Scientist: A tryptophan sits among arginines on a largely helical face of our target, an antibiotic biosynthesis monooxygenase from Novosphingobium.

The target sequence is MLLVIGHLRFPAGARAGVLAALAEITRETRAEPGCLFYDFAEDVLEPDCFRVSEGWRDAEALRGHWASAHMDRFRAAREALGMSERVVTLYETAGPTEI

The starting minibinder, 94 residues long, is MSEEEKKSAELSAIYKEANTIKTVEELEEFLKKYGGKLQPAEDLEELLVYLILMIKEMDEKTRKEGLEVVKEYAREAAKKGRIKISEEALESIR

Predicted complex (target, then binder):
Amino acid sequence: MLLVIGHLRFPAGARAGVLAALAEITRETRAEPGCLFYDFAEDVLEPDCFRVSEGWRDAEALRGHWASAHMDRFRAAREALGMSERVVTLYETAGPTEI
Amino acid sequence: MSEEEKKSAELSAIYKEANTIKTVEELEEFLKKYGGKLQPAEDLEELLVYLILMIKEMDEKTRKEGLEVVKEYAREAAKKGRIKISEEALESIR
């Protein structure tokens, strides 16, 4: 199981367009067979910051996501919206323990 | 097709070509061909992780040698300010 945890930043004036683009990539990514979860949330203190949490079954699933047509469209959308920062970290894990 | 859409379509094609890599020599040629074309920095970072994940599923010799090629490329790119990666993060890649 792979986790991708991070955030994206956009100009404040782009918020409506950002929310639309994030909703679109979220919908399409959650439909991928190897996607365990795929979530965006606004940071409660930093309105230009959108946090992402992704769970992938294995490395093949994550590679397939990065090579997907909807990721191509999302990369184009985030560039057009003026994304100023993307910081993500990949974690390899044995899997979840519910608490 | 907008300039952003055209650029992104090229990135998808680059990933598809990456899937044909079978040897360390092919990996080196791939990085020479495409590594300098990836702007912004996050696109290069994503490609490098993609290659690491792909290489880790190859035979032991190719995996060991291929990981060192990618790590050295990442180190040089970080020295040039093209990506952000710490020496600690590079040392953790196995």

How should I read what happens when we mutate it?

Colleague: The structures are computed models, so every effect on binding is a prediction too, and none is a measurement. Each design makes one mutation in the parent, the best binder up to that point.

Scientist: What does E to P at position 46, in helix 3, do?

Colleague: It is predicted to impair binding severely. The parent's E46 lies against the target's W66, hydrogen bonds to it, and forms salt bridges with target R75 and R86. With proline, the binder has no reliable placement. Proline cannot supply those polar contacts and probably distorts the helix as well.

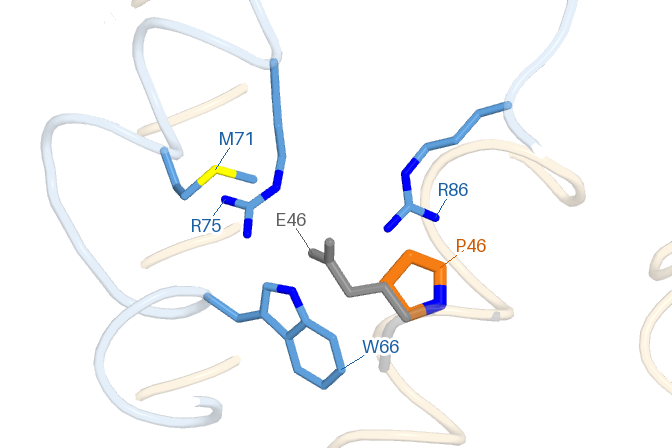
E to P at position 46, overlaid on the parent's pose, with the old side chain gray, the new one orange, and target W66, M71, R75 and R86 blue. These views use one predicted model apiece and draw its polar contacts as dashes; the text counts only contacts that most of the models share.

Scientist: And Y to E at position 50, a turn further along?

Colleague: That is computed to be strongly unfavorable. Y50 rests against the target's R63 and W66, while the glutamate design finds no convincing pose. An acid might seem a good partner for arginine, but it apparently cannot replace the broad surface of the ring.

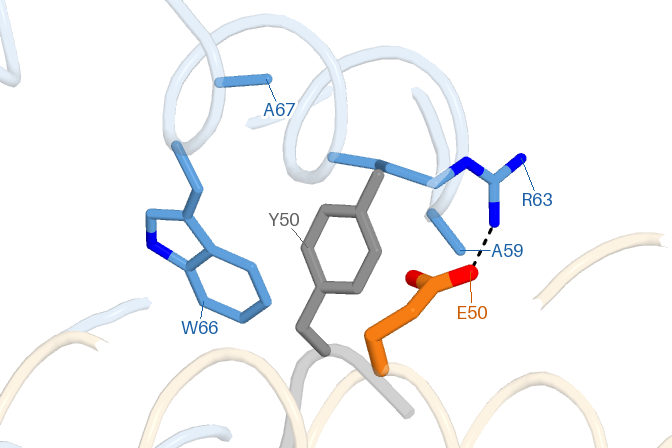
Y to E at position 50, with target A59, R63, W66 and A67.

Scientist: How about L to R at position 53, on the same helix?

Colleague: It is predicted to impair binding greatly. L53 fits against target L2, A59, L62, R63 and L90, a mostly nonpolar patch. With arginine, the docking becomes uncertain, plausibly because a long, charged side chain fits poorly where a compact hydrocarbon sits.

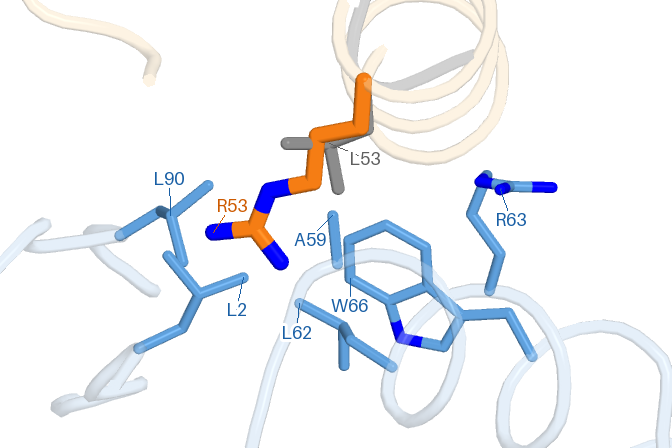
L to R at position 53, overlaid on the parent's pose, with target L2, A59, L62, R63 and L90.

Scientist: What about E to S at position 46?

Colleague: This is also computed to be highly unfavorable, and no dependable pose emerges. Serine lacks proline's backbone restriction, so helix distortion is unlikely to be the whole story here. Both seem too short to reach target W66 and R75 as glutamate does.

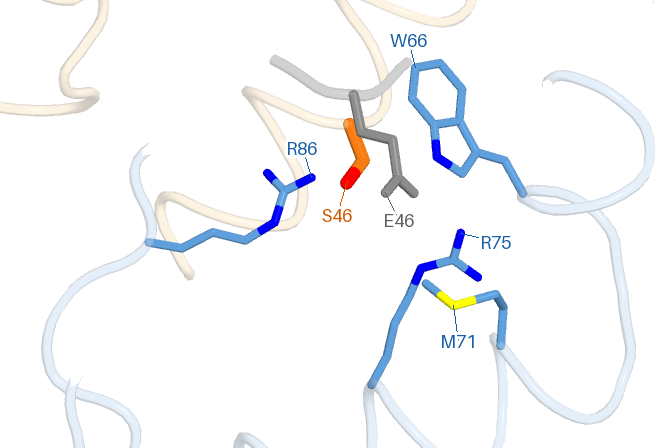
E to S at position 46, with target W66, M71, R75 and R86.

Scientist: What follows from E to L at position 42, earlier in helix 3?

Colleague: It is computed to be about neutral, so the parent stays. E42 lies against target M83 and R86, whereas leucine only grazes R86. Elsewhere, the binder's N19 gains a hydrogen bond to target R63, which may offset the loss.

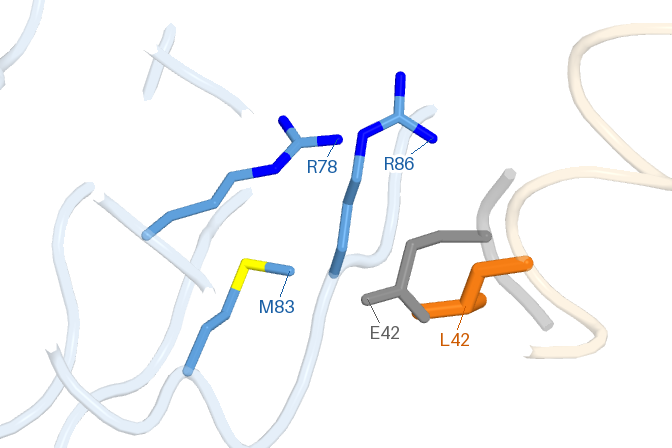
E to L at position 42, with target R78, M83 and R86.

Scientist: And next door, D to S at position 43?

Colleague: That is predicted to impair binding. D43 only brushes the target's R75 and R78, yet with serine the binder cannot be placed confidently. Such faint contacts don't explain the result.

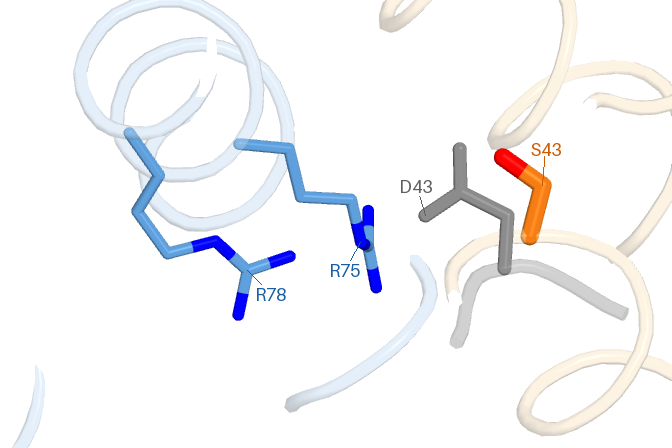
D to S at position 43, with target R75 and R78.

Scientist: How does L to F at position 53 fare?

Colleague: It is computed to be very unfavorable. Leucine's fit against target L2, A59, L62 and L90 gives way to an uncertain pose. Since phenylalanine and arginine both fare badly, I infer that size and shape matter here, and being hydrophobic is not enough.

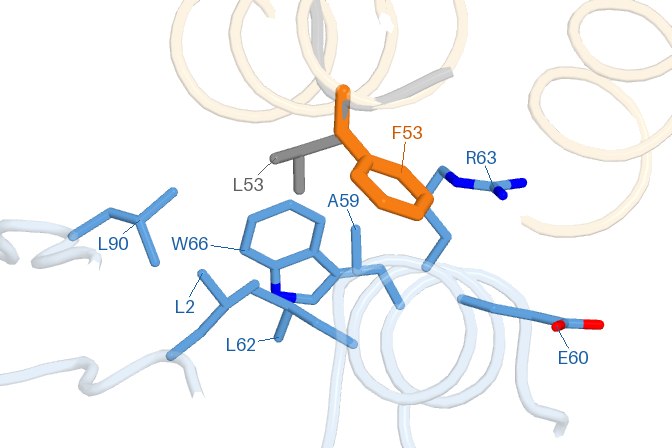
L to F at position 53, overlaid on the parent's pose, with target L2, A59, L62, R63, W66 and L90.

Scientist: What about D to K at position 43?

Colleague: This mutation is predicted to improve binding, and the design becomes the parent. Where aspartate skims two arginines, lysine forms a salt bridge with target E79. The binder's S12 also gains contact with target A67 and a backbone hydrogen bond with D72. Given the serine result, removing the acid seems insufficient, and lysine's reach and positive charge probably matter.

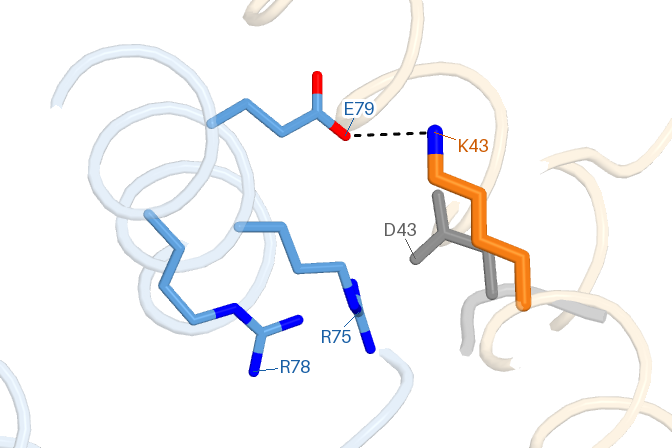
D to K at position 43, with target R75, R78 and E79.

Scientist: Over in helix 1, what does E to D at position 4 do?

Colleague: Predicted binding is essentially unchanged, and the mutation is not kept. E4 touches target A76 and E79, while the shorter aspartate packs only against A76. Either acid sits near the negative charge of E79, so any repulsion presumably remains.

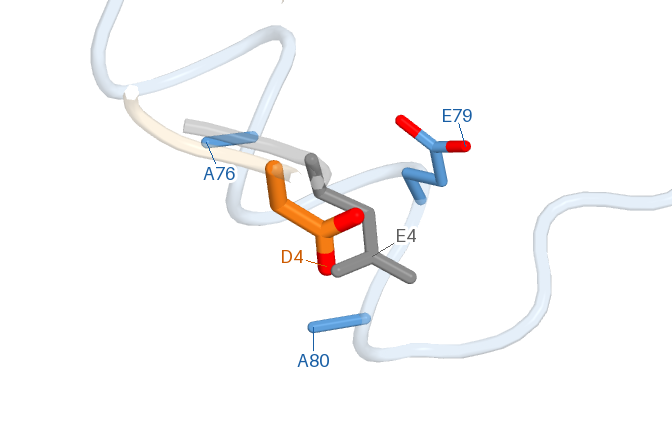
E to D at position 4, with target A76, E79 and A80.

Scientist: And V to Y at position 49, in helix 3?

Colleague: It is computed to be unfavorable. Valine sits against target W66, and tyrosine keeps that contact while reaching L90. The binder also gains packing between its L53 and target W66, and a salt bridge between its K84 and target E85. These added contacts don't account for the decline, though the large ring may be awkward to accommodate.

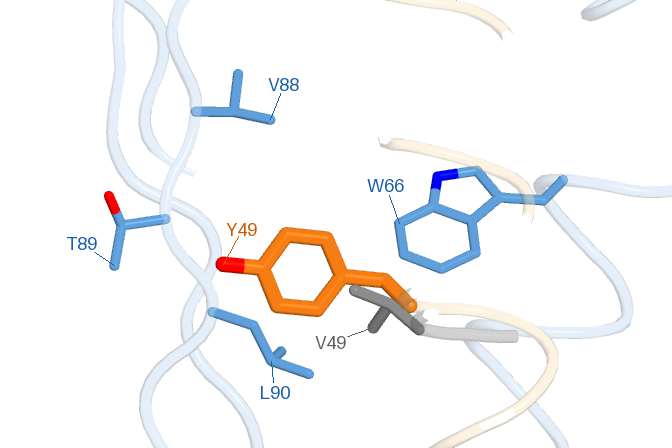
V to Y at position 49, with target W66, V88, T89 and L90.

Scientist: What happens with M to H at position 54, further along that helix?

Colleague: It is computed to be favorable, so it joins K43 in the parent. Methionine leans on target R63, while histidine has no lasting contact with the target. The binder shifts: its E4 now meets target R73, and its S8 meets S68 and A69. Meanwhile, binder L11 leaves target R75, and S12 loses its recently gained contacts with A67 and D72. The benefit may come from this repositioning.

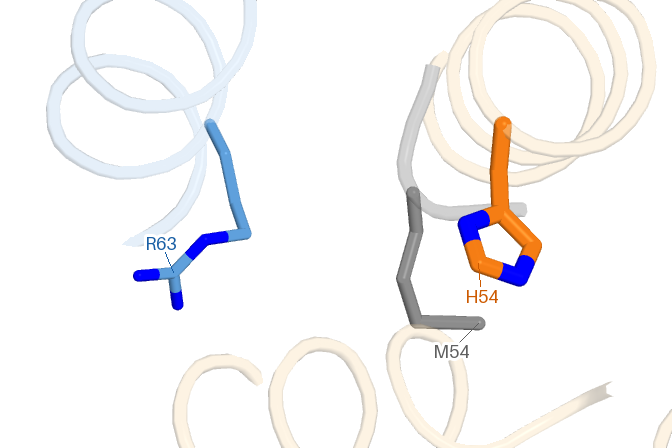
M to H at position 54, with target R63.

Scientist: How about E to K at position 45, also in helix 3?

Colleague: That is predicted to impair binding sharply. E45 forms a salt bridge with target R86, and lysine finds no stable partner. The pose shifts, undoing the helix 1 contact changes that come with H54. A positive charge facing R86 is a likely cause.

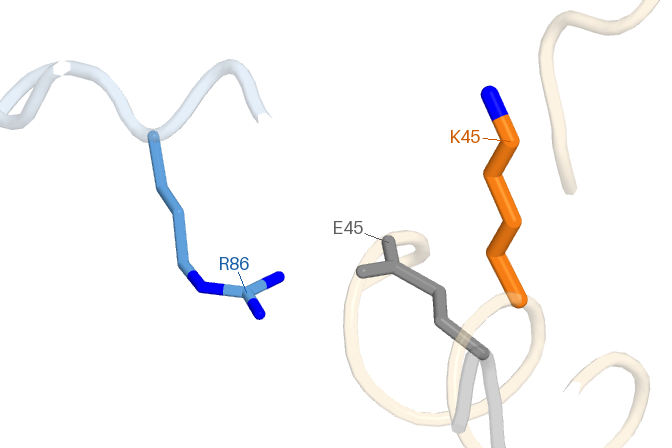
E to K at position 45, with target R86.

Scientist: What does L to I at position 11, in helix 1, do?

Colleague: It is computed to be strongly unfavorable. Both side chains touch target A67, but the binder's S8 loses its packing against target S68, and its Y15 loses W66. Isoleucine branches closer to the backbone, which may disturb how its neighbors on the helix meet the target.

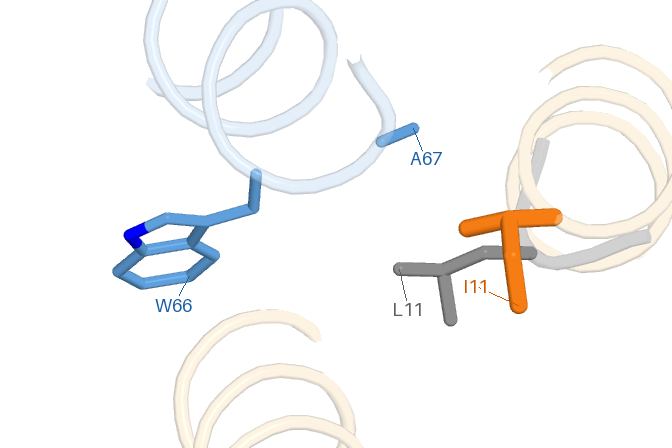
L to I at position 11, with target W66 and A67.

Scientist: And E to Q at position 46?

Colleague: Glutamine is predicted to improve binding and is carried forward with K43 and H54. It stays against target W66 and trades glutamate's salt bridges with R75 and R86 for a hydrogen bond to R75. Binder E4 gains a salt bridge with target R73, and binder Y50 a hydrogen bond to R63. Although the proline and serine designs have an earlier parent, together the three suggest that this position needs length and a polar tip more than a charge.

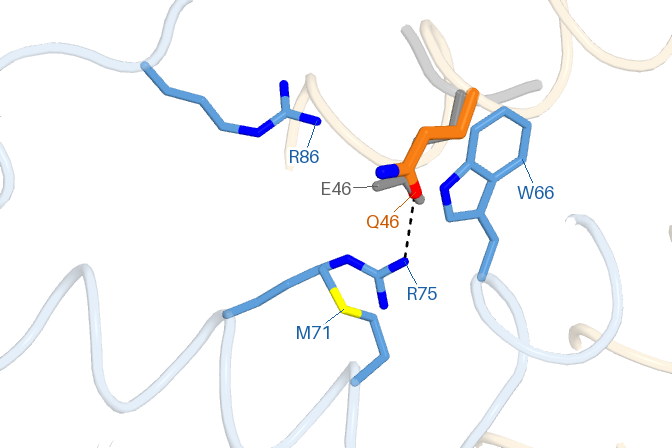
E to Q at position 46, with target W66, M71, R75 and R86.

Scientist: What about K to F at position 16, in helix 1?

Colleague: It is predicted to impair binding greatly. Lysine makes only glancing contact with target R63, phenylalanine holds no consistent contact, and the binder moves to a different pose. Losing so slight a contact doesn't explain so large an effect.

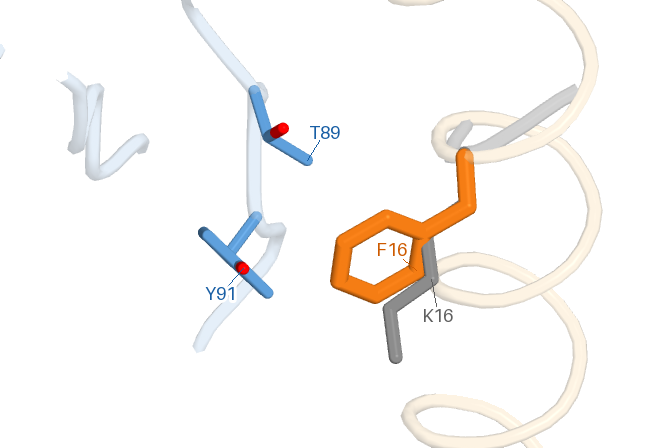
K to F at position 16, with the parent overlaid on the new pose beside target T89 and Y91.

Scientist: And beside it, Y to G at position 15?

Colleague: That is computed to be highly unfavorable. Y15 spreads across target R63, W66 and A67, while glycine hardly reaches R63. Binder N19 and Y50 gain hydrogen bonds to target E60, but the links from E4 to target R73 and from Y50 to R63 that come with Q46 disappear. Removing the ring probably leaves a gap, and glycine may also loosen the helix.

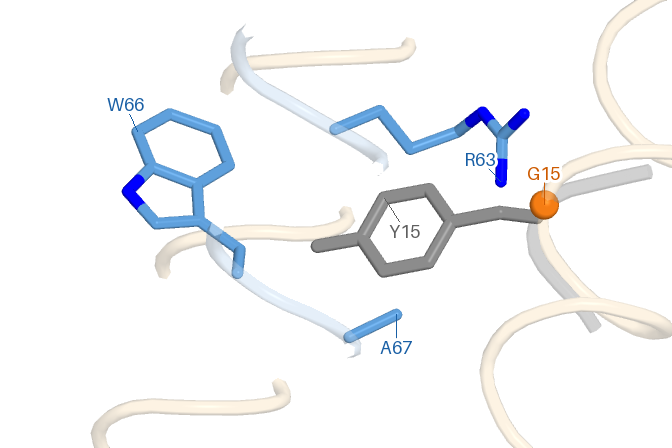
Y to G at position 15, with target R63, W66 and A67.

Scientist: How does S to K at position 12, a turn earlier, fare?

Colleague: It is computed to be roughly neutral, and the parent is retained. Serine lightly touches target R63 and A67. Lysine settles against A67, and binder Y15 gains a backbone hydrogen bond with target R63, but these additions bring no clear advantage.

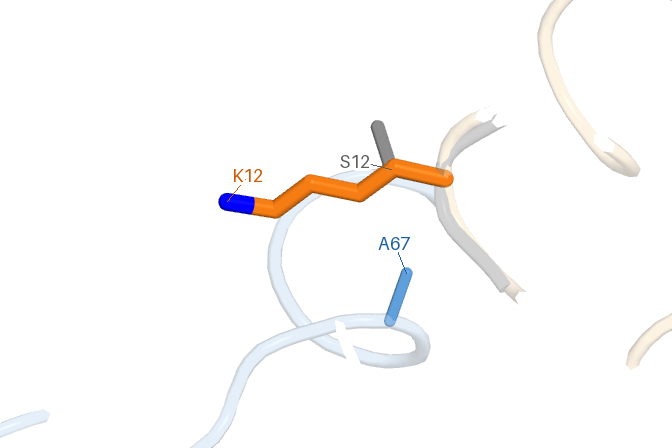
S to K at position 12, with target A67.

Scientist: Which design comes out best overall?

Colleague: The one combining D to K at position 43, M to H at position 54, and E to Q at position 46. Together they are predicted to improve binding greatly over the start, with a confidently modeled interface.

Its sequence is MSEEEKKSAELSAIYKEANTIKTVEELEEFLKKYGGKLQPAEKLEQLLVYLILHIKEMDEKTRKEGLEVVKEYAREAAKKGRIKISEEALESIR

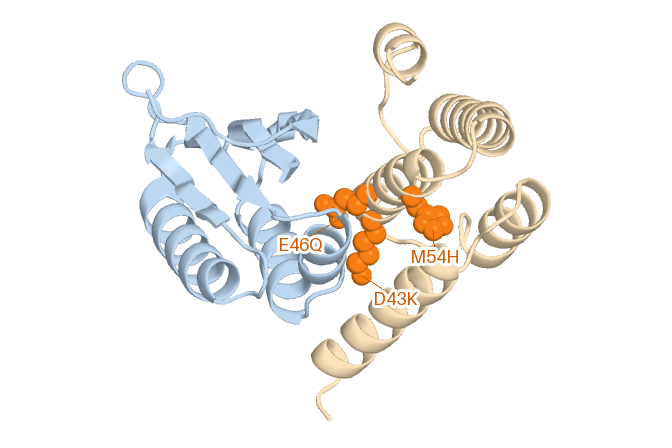
The whole final complex, with the target pale blue, the binder pale orange, and the mutated side chains K43, Q46 and H54 as orange spheres.

Scientist: So what does this target want from a binder?

Colleague: The predictions favor surrounding target W66 with an aromatic ring at binder position 15, a compact valine at 49, and a long polar side chain at 46, preferably glutamine. They favor tyrosine at 50 against target A59 and R63, and leucine at 53 against A59 and L90. In helix 1, leucine at 11 meets target A67, while S8 hydrogen bonds to the target backbone at A67 and A69.

Around that core, they favor complementary charges. In the final model, binder E42 pairs with target R75, R78 and R86, although leucine is tolerated there in the starting design. Binder E4 pairs with target R73, K56 with target E92, and K43 with target D72 in place of its earlier partner, E79. Histidine is preferred to methionine at 54, apparently for an indirect reason.

The predictions argue against proline or serine at 46, serine at 43, removing the rings at 15 or 50, and enlarging 49 or 53. They also disfavor reversing the charge at 45, isoleucine at 11, and phenylalanine at 16. On this surface, they seem to reward a side chain that fits over one that simply adds contacts.